# Mutating an antibody against glycine cleavage system H protein

The target is glycine cleavage system H protein from Kocuria rhizophila. The site combines helices, strands and loops, with acidic side chains beside small nonpolar patches.

Target sequence: MTNIPAELAYTAEHEWVQDLSEDSTFKVGITDHAQSELGEVVFVQLPEVGDTVTAGDVVGEIESTKSVSDLFAPVTGEIVSVNDELADNPGLLNEAPYEAGWLFTVRVESQDATAQLLDAQAYQQLLD

Starting antibody Fv: VH: EVQLVESGGGLVQPGGSLRLSCAASGFIFRAFRMNWVRQAPGKGLEWVSWISPGSESIYYADSVKGRFTISRDNAKNSLSLQMNSLRDEDTAVYYCARGISLFYSSTIDVWGQGTTVTVSS VL: DIQMTQSPSSVSASVGDRVTITCRASQGIYNKLAWYQQKPGKAPKFLIYAVDRLASGVPSRFSGSGSGTDFTLTISSLQPEDFATYYCLQTRGSVYTFGGGTKVEIK

Here is the predicted structure of the unmutated complex.
């Protein structure tokens, strides 16, 4: 049973996006489905603070014992913060994908930056 | 059932233009990367372009850069390819194709039946 | 761009034969390698993804292997419906590249 929090937005690349309700800033991570499919995460390459990212582009990588996976930007904007704990403890992605396992935050400029994102129900349909 | 139906192929002279369309159904179109792939008669597959769900990231093969423009209309579930300055070597069947992330890698899983473009003097 | 060199360009085989097709990437592509089957006059069919994972409905006589730059598609016991052209695809970069194709023909 995959946990899909109702308040988050999602991509078809299995990322979640949380509106932080301040400064047009969104938090980004991978879904419980993604971490389960990846297996044990051993390394995460994140973008750098200050980077400009474009929705749909690869901005990092997640390495597990099974594979190296692309990390996509879910929205276009500027990277405001990154989860520095993942350097020493990448298994947080497996243990707490929606909490301690977050990846980075993005400040968006466009009011339609989230227009193509999926709600929890639509993301569940994708998985079914 | 996921379906992709291409249209707009035809006969065109070198230097001419043509616009291809692809009608998508059976899936949440706006959530997926979409591709064009072509195949010249008797030749192999050649990837042409992909476009991100929001049209914010777009990439082209070197062979078509500056001449072809990929676009999508998420409200109408359609993908388009505007082809300008056509050359004899652009003669091919053009496939609309869905991109997906499987086992954490982008790939192409669903293909249309193709539409034929013939560029001939 | 990442170049994909596929070999052989064609192979003649009999029903029941083991057939091996290779792709070599010009640089490392991790597991971002897929295989497609195409019969004359038809769209390609999704066969294998992530090097060695079978797409839904693909018979177990198909298998993939390899890593880094060298990849192999194997058909363990060729069936009449397997006579087709096979393509590899790399998707590591922003620009995708197919191999040149391998035509599997009846001997």
């Amino acid at each position: 049973m995959t946990n899909i929090p109702a308040e988050l937005a999602y991509t078809a690349e299995h990322e979640w996006v949380q509106d932080l309700s301040e400064d047009s800033t969104f938090k980004v991570g991978i879904t419980d489905h993604a971490q389960s499919e990846l297996g044990e995460v051993v390394f995460v390459q994140l973008p750098e603070v200050g980077d400009t990212v474009t929705a749909g582009d690869v901005v990092g990588e997640i390495e597990s014992t099974k594979s190296v996976s692309d990390l996509f930007a879910p929205v276009t904007g500027e990277i405001v913060s990154v989860n520095d704990e993942l350097a020493d403890n990448p298994g947080l992605l497996n243990e707490a994908p929606y909490e301690a396992g977050w990846l980075f935050t993005v400040r968006v400029e466009s009011q339609d930056a989230t227009a193509q994102l999926l709600d929890a129900q639509a993301y569940q349909q994708l998985l079914d | 059932e996921v379906q992709l139906v291409e249209s707009g192929g035809g006969l065109v002279q070198p230097g001419g233009s043509l616009r291809l369309s692809c009608a998508a159904s059976g899936f949440i179109f706006r959530a997926f990367r979409m591709n064009w792939v072509r195949q010249a008669p008797g030749k192999g597959l050649e990837w042409v372009s992909w476009i991100s769900p929001g049209s914010e990231s777009i990439y082209y093969a070197d062979s078509v850069k500056g001449r072809f423009t990929i676009s999508r209309d998420n409200a109408k579930n359609s993908l388009s390819l505007q082809m300008n300055s056509l050359r004899d070597e652009d003669t091919a069947v053009y496939y609309c194709a869905r991109g997906i992330s499987l086992f954490y890698s982008s790939t192409i899983d669903v293909w249309g039946q193709g539409t034929t473009v013939t560029v001939s003097s | 761009d990442i170049q994909m060199t596929q070999s052989p360009s064609s192979v003649s085989a009999s029903v029941g034969d083991r057939v091996t097709i290779t792709c070599r990437a010009s640089q490392g592509i991790y597991n971002k390698l897929a295989w497609y089957q195409q019969k004359p006059g038809k769209a390609p069919k999704f066969l294998i993804y992530a090097v060695d994972r079978l797409a839904s409905g693909v018979p177990s006589r198909f298998s993939g292997s390899g890593s880094g730059t060298d990849f192999t598609l194997t058909i363990s016991s060729l069936q009449p419906e397997d006579f087709a052209t096979y393509y590899c695809l790399q998707t590591r970069g922003s620009v995708y590249t197919f191999g040149g194709g391998t035509k599997v023909e009846i001997k």

Numbering is sequential along each chain, without a standard antibody scheme. Every structure and binding change here comes from computation, and none is confirmed by measurement. Each candidate is compared with the current lead, initially the starting antibody.

## Candidate 1

Problem: Heavy-chain Tyr104 in CDR-H3 hydrogen-bonds to the backbone of target Ala34 and Glu37 and rests against both, plus Leu38 and Ser69. What does Tyr104 to Ser do?

Solution: Predicted binding is weaker, and no reliable pose emerges. Serine is probably too small and polar to replace the ring.

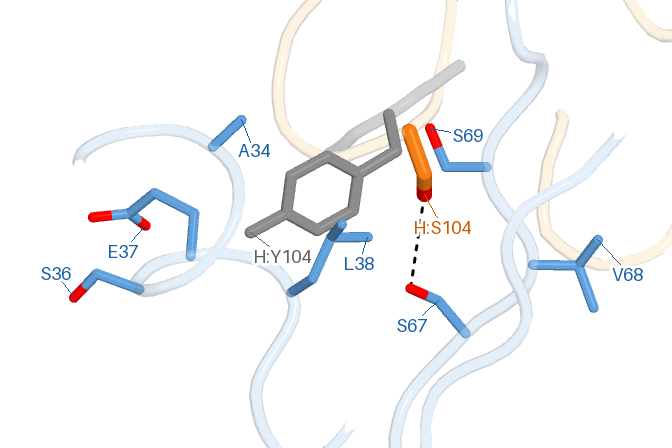
Heavy-chain Tyr104 (gray) to Ser (orange), with target Ala34, Glu37, Leu38 and Ser69 in blue. Throughout, dashed lines are the polar contacts of just the one model drawn; only those that persist from model to model count as bonds in the text.

## Candidate 2

Problem: Heavy-chain Glu56 in CDR-H2 touches target Ala55 and hydrogen-bonds to Thr76. How does Glu56 to Asp fare?

Solution: It is predicted to be tolerated, without displacing the lead. The shorter acid keeps both contacts, which may explain the similar result despite shifts in packing elsewhere.

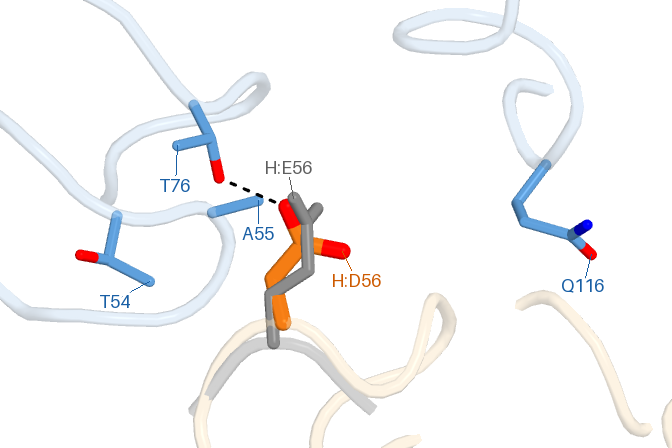
Heavy-chain Glu56 to Asp, with target Ala55 and Thr76.

## Candidate 3

Problem: Heavy-chain Tyr104 spans target Ala34, Glu37, Leu38 and Ser69. What follows from Tyr104 to Val?

Solution: Predicted binding is about the same, so the lead stays. Valine lies against target Ser67, Val68 and Ser69, and light-chain Arg92 gains a salt bridge to target Glu61. Nonpolar packing may offset the lost hydrogen bonds.

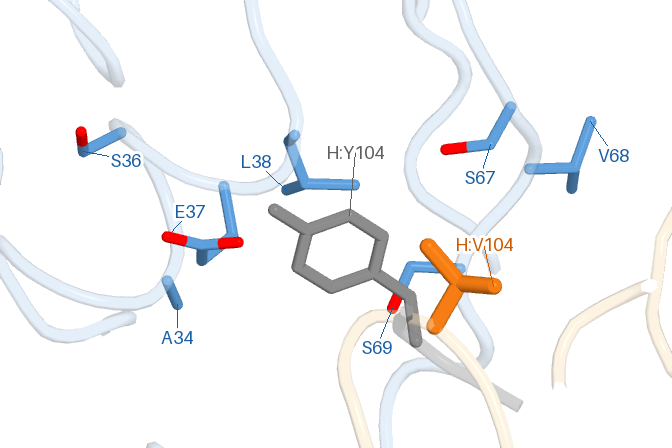
Heavy-chain Tyr104 to Val, with target Ser67, Val68 and Ser69.

## Candidate 4

Problem: Heavy-chain Tyr104 to Glu puts a charge where the ring meets target Ala34, Glu37, Leu38 and Ser69. What happens?

Solution: The calculation disfavors it. Glutamate touches target Leu38 and hydrogen-bonds to Ser69, but an acid probably suits this partly nonpolar, already acidic neighborhood poorly.

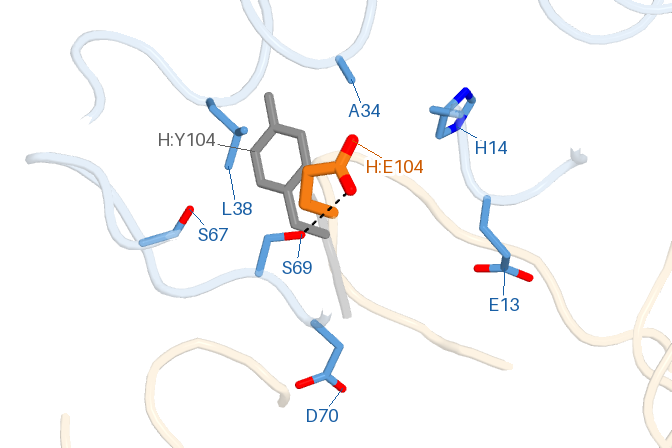
Heavy-chain Tyr104 to Glu, with target Glu13, Leu38, Ser69 and Asp70.

## Candidate 5

Problem: Heavy-chain Ser57 in CDR-H2 touches target Gly56 and hydrogen-bonds to Asp57 and the Ala55 backbone. What is the effect of Ser57 to Thr?

Solution: This is a poorer predicted binder, and its placement is uncertain. Threonine retains a hydroxyl, so its extra methyl may crowd the target loop.

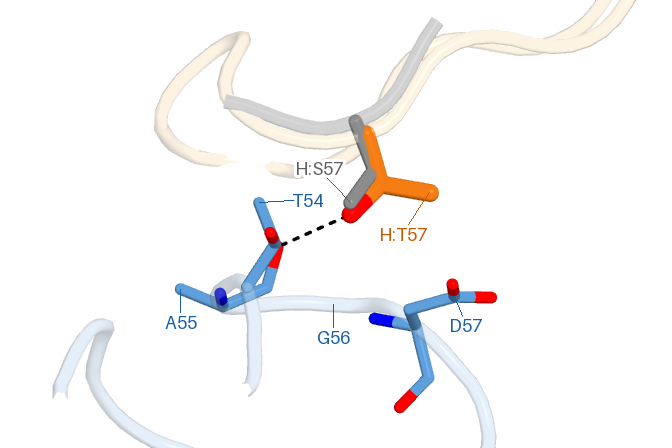
Heavy-chain Ser57 to Thr, with target Ala55, Gly56 and Asp57.

## Candidate 6

Problem: Heavy-chain Glu56 contacts target Ala55 and Thr76, while heavy-chain Gly99 in CDR-H3 has no consistent target partner. What do Glu56 to Asp and Gly99 to Gln do together?

Solution: Predicted binding is stronger, and both mutations enter the lead. Asp56 keeps the old contacts, and Gln99 makes no lasting ones. Heavy-chain Phe32 reaches target Ala12, and light-chain Arg92 pairs with target Glu61. Since Asp56 alone is neutral, Gln99 or the combination seems responsible, perhaps through loop shape.

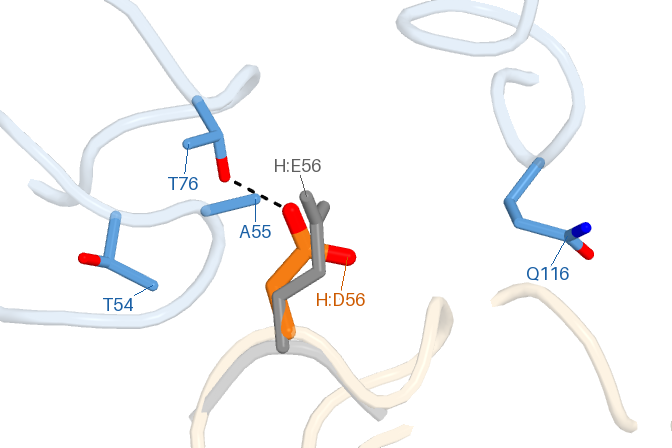
Heavy-chain Glu56 to Asp, with target Thr54, Ala55 and Thr76.

## Candidate 7

Problem: In the current lead, heavy-chain Tyr104 leans on target Leu38. How does Tyr104 to His compare?

Solution: The modelled interface deteriorates. Histidine nevertheless touches target Ala34, Glu37, Leu38 and Ser69, hydrogen-bonding to Ser69 and the Ala34 backbone. These contacts do not explain the decline, though a preference for hydrophobic side chains would fit all four substitutions.

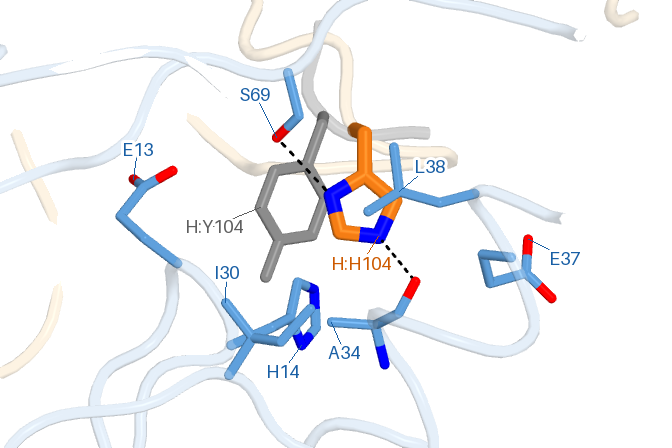
Heavy-chain Tyr104 to His, with target Ala34, Glu37, Leu38 and Ser69.

## Candidate 8

Problem: Heavy-chain Arg30 in CDR-H1 touches target Gln116, and heavy-chain Asp56 contacts target Ala55 and Thr76. What comes of Arg30 to Gly with Asp56 to Gly?

Solution: Predicted binding is far weaker, with no dependable pose. Lost contacts or looser loops could be responsible, and this pair alone cannot assign the blame.

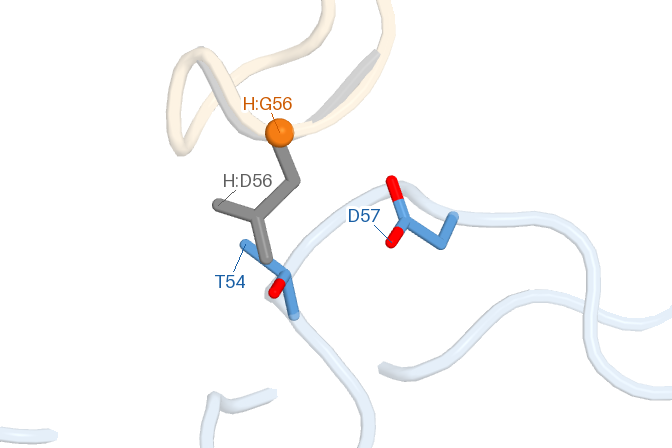
Heavy-chain Asp56 to Gly, with target Thr54 and Asp57 and the old binder overlaid on the new pose.

## Candidate 9

Problem: Heavy-chain Phe103 in CDR-H3 lies against target Glu37. What does Phe103 to Gly do?

Solution: It is predicted to be severely damaging. The antibody cannot be placed confidently, plausibly because glycine removes hydrophobic bulk and makes the loop more flexible.

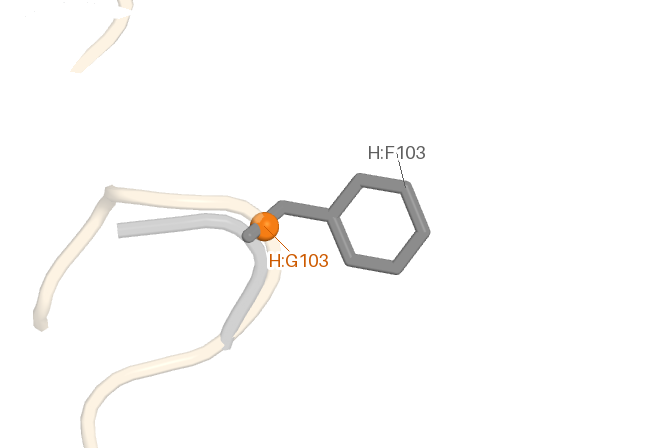
Heavy-chain Phe103 to Gly, with the old binder overlaid on the new pose and no target residue drawn.

## Candidate 10

Problem: Light-chain Lys32 in CDR-L1 hydrogen-bonds to the backbone of target Val68. How does Lys32 to Tyr fare?

Solution: The modelled interface improves, and Tyr32 joins the lead. It packs against target Asp70 and hydrogen-bonds to its backbone. Light-chain Tyr30 also bonds to target Glu61, and heavy-chain Phe103 reaches target Leu38. The ring probably adds packing surface while still offering a hydrogen bond.

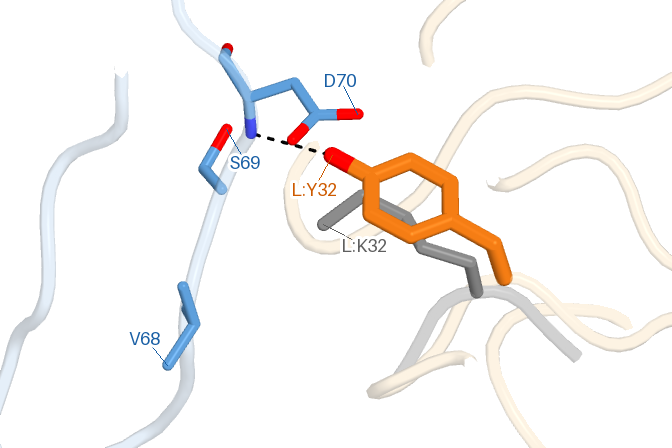
Light-chain Lys32 to Tyr, with target Val68, Ser69 and Asp70.

## Candidate 11

Problem: Heavy-chain Arg30 now grazes target Gln116, Leu117 and Leu118. What happens with Arg30 to Gly alone?

Solution: Predicted binding hardly changes, and the lead keeps arginine. Glycine just brushes target Gln116. The side chain appears dispensable, which points to Asp56 to Gly as the likelier trouble in candidate 8, although the backgrounds differ.

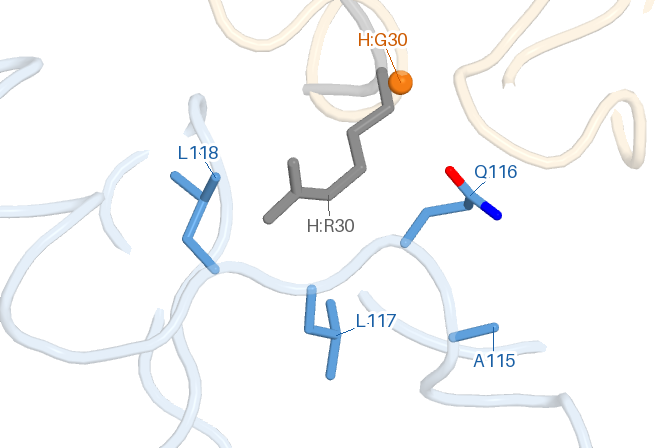
Heavy-chain Arg30 to Gly, with target Gln116, Leu117 and Leu118.

## Candidate 12

Problem: Heavy-chain Phe103 now sits against target His14, Ala34 and Leu38. What follows from Phe103 to Met?

Solution: The mutation is predicted to be tolerated, but is not carried forward. Methionine keeps those partners, adds target Glu37, and hydrogen-bonds through its backbone to target Ser69. Alongside the glycine result, this suggests that hydrophobic bulk matters more than aromaticity.

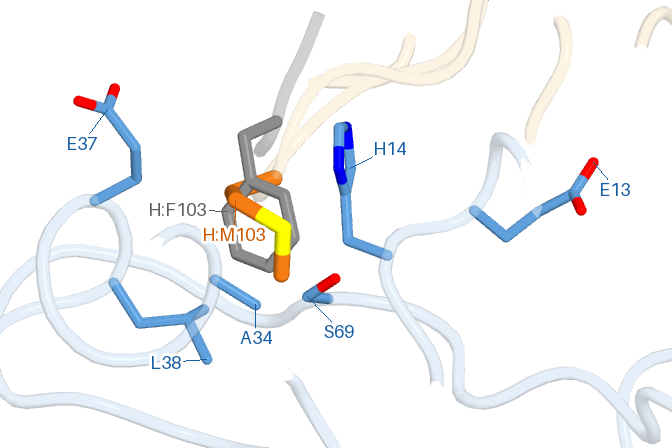
Heavy-chain Phe103 to Met, with target His14, Ala34, Glu37 and Leu38.

## Candidate 13

Problem: Heavy-chain Ala31 in CDR-H1 meets target Leu118, and heavy-chain Pro53 in CDR-H2 skims target Gln116. What do Ala31 to Phe and Pro53 to Asn do together?

Solution: They give a much poorer predicted binder, with an unresolved pose. Crowding by phenylalanine or loss of proline's rigidity could each contribute.

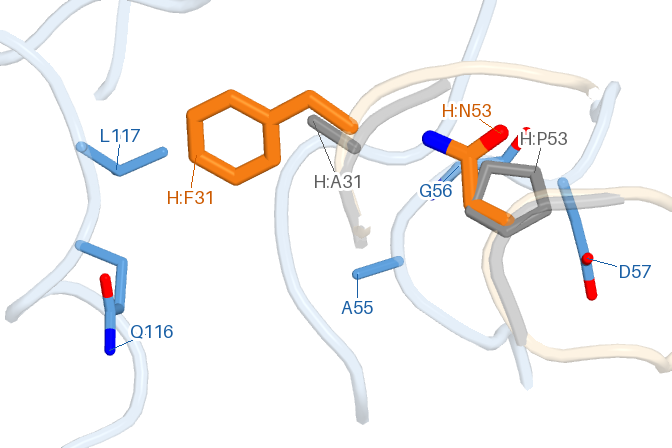
Heavy-chain Ala31 to Phe and Pro53 to Asn, with target Ala55, Asp57 and Gln116 and the old binder overlaid on the new pose.

## Candidate 14

Problem: Heavy-chain Pro53 lightly touches target Gln116, while heavy-chain Ile100 in CDR-H3 lacks a regular target contact. How does Pro53 to Ala with Ile100 to Phe fare?

Solution: The calculation strongly disfavors the pair and finds no trustworthy pose. Distorted loops are a possible cause. Both pairs that remove Pro53 also add a large ring, so proline's role remains unproven.

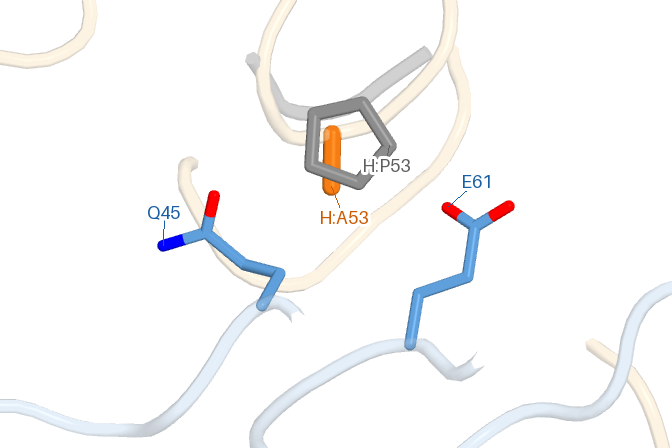
Heavy-chain Pro53 to Ala, with target Gln45 and Glu61 and the old binder overlaid on the new pose.

## Candidate 15

Problem: Light-chain Tyr30 in CDR-L1 hydrogen-bonds to target Glu61 and rests on Val68. What is the effect of Tyr30 to Lys?

Solution: Predicted binding is much weaker. Lysine forms salt bridges with target Glu61 and Asp70 and still touches Val68. However, heavy-chain Ser101 loses its packing against target Glu13, and heavy-chain Phe103 loses target His14 and Ala34. The new charge pairs may not repay the loss of the ring and this CDR-H3 packing.

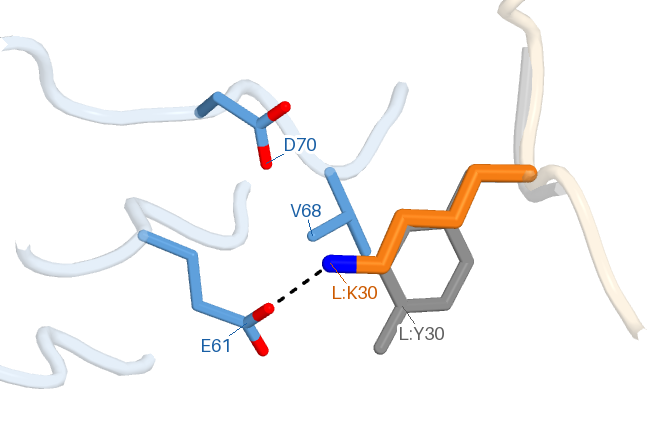
Light-chain Tyr30 to Lys, with target Glu61, Val68 and Asp70.

## Candidate 16

Problem: Heavy-chain Asp56 contacts target Ala55 and Thr76, and light-chain Tyr30 contacts target Glu61 and Val68. What comes of Asp56 to Glu with Tyr30 to Arg?

Solution: The modelled interface deteriorates sharply. Glu56 keeps only the Thr76 hydrogen bond. Arginine touches target Val68 and pairs with Glu61 and Asp70, while light-chain Arg92 loses its bridge to Glu61. The resemblance to lysine suggests that a positive charge replaces this tyrosine poorly, although arginine is not tested alone.

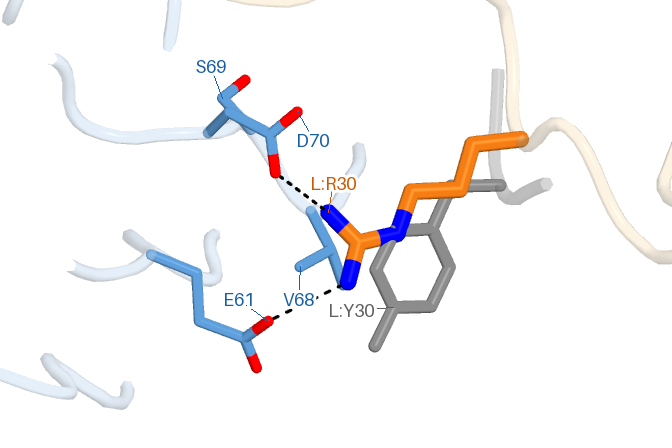
Light-chain Tyr30 to Arg, with target Glu61, Val68 and Asp70.

## Candidate 17

Problem: Light-chain Arg53 in CDR-L2 makes no persistent target contact in the current lead. What does Arg53 to Asn do?

Solution: It is predicted to be advantageous and enters the lead. Asparagine has no regular partner either, though heavy-chain Phe103 gains target His33. Direct contacts do not explain the gain. Arg53 lies near target Lys66 in the starting model, so reduced charge repulsion is plausible.

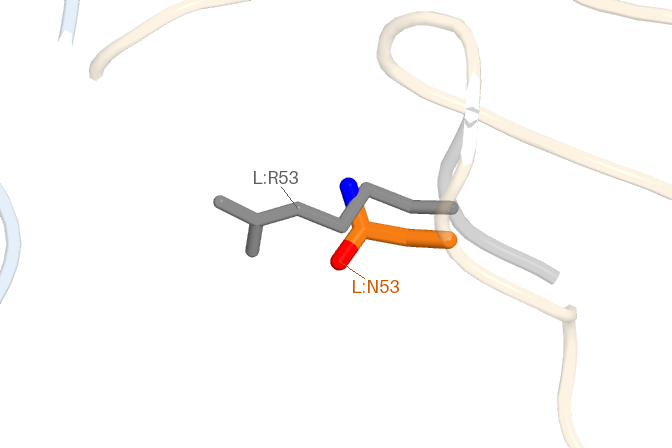
Light-chain Arg53 to Asn, with no target residue near enough to draw.

## The resulting design

Candidate 17 is the best overall, a far better predicted binder than the start, with a confidently modelled interface. It carries heavy-chain Glu56 to Asp and Gly99 to Gln, and light-chain Lys32 to Tyr and Arg53 to Asn.

Final sequence: VH: EVQLVESGGGLVQPGGSLRLSCAASGFIFRAFRMNWVRQAPGKGLEWVSWISPGSDSIYYADSVKGRFTISRDNAKNSLSLQMNSLRDEDTAVYYCARQISLFYSSTIDVWGQGTTVTVSS VL: DIQMTQSPSSVSASVGDRVTITCRASQGIYNYLAWYQQKPGKAPKFLIYAVDNLASGVPSRFSGSGSGTDFTLTISSLQPEDFATYYCLQTRGSVYTFGGGTKVEIK

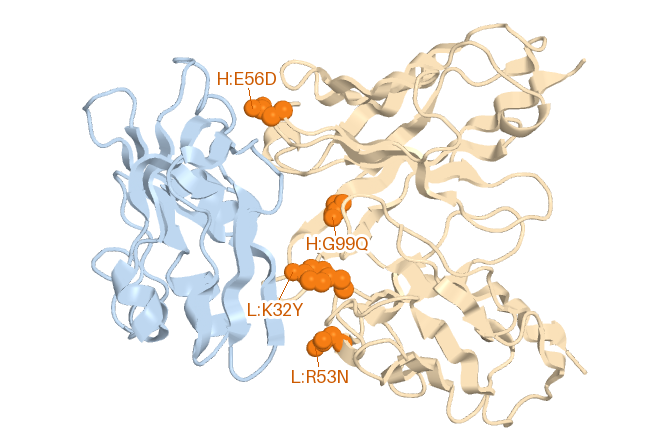
The final complex, with the target pale blue, the antibody pale orange and the mutated side chains as orange spheres.

## What this target wants

In the heavy chain, the predictions favor a large hydrophobic residue, Phe or Met, at 103 against target His14, Ala34 and Leu38. At heavy-chain 104 they prefer Tyr or Val to Ser, Glu or His. They favor an acid at heavy-chain 56 facing target Thr76, with Asp56 accompanied by Gln99, and a small serine at heavy-chain 57 beside the target's Ala55 to Asp57 loop.

In the light chain, they favor tyrosines at 30 and 32, against target Val68 and Asp70, and neutral Asn over Arg at 53.

The calculations argue against glycine at heavy-chain 103 and probably 56, and against replacing heavy-chain Pro53 while adding Phe at 31 or 100. They also disfavor trading light-chain Tyr30 for a positive charge, even though this acidic surface offers it salt bridges.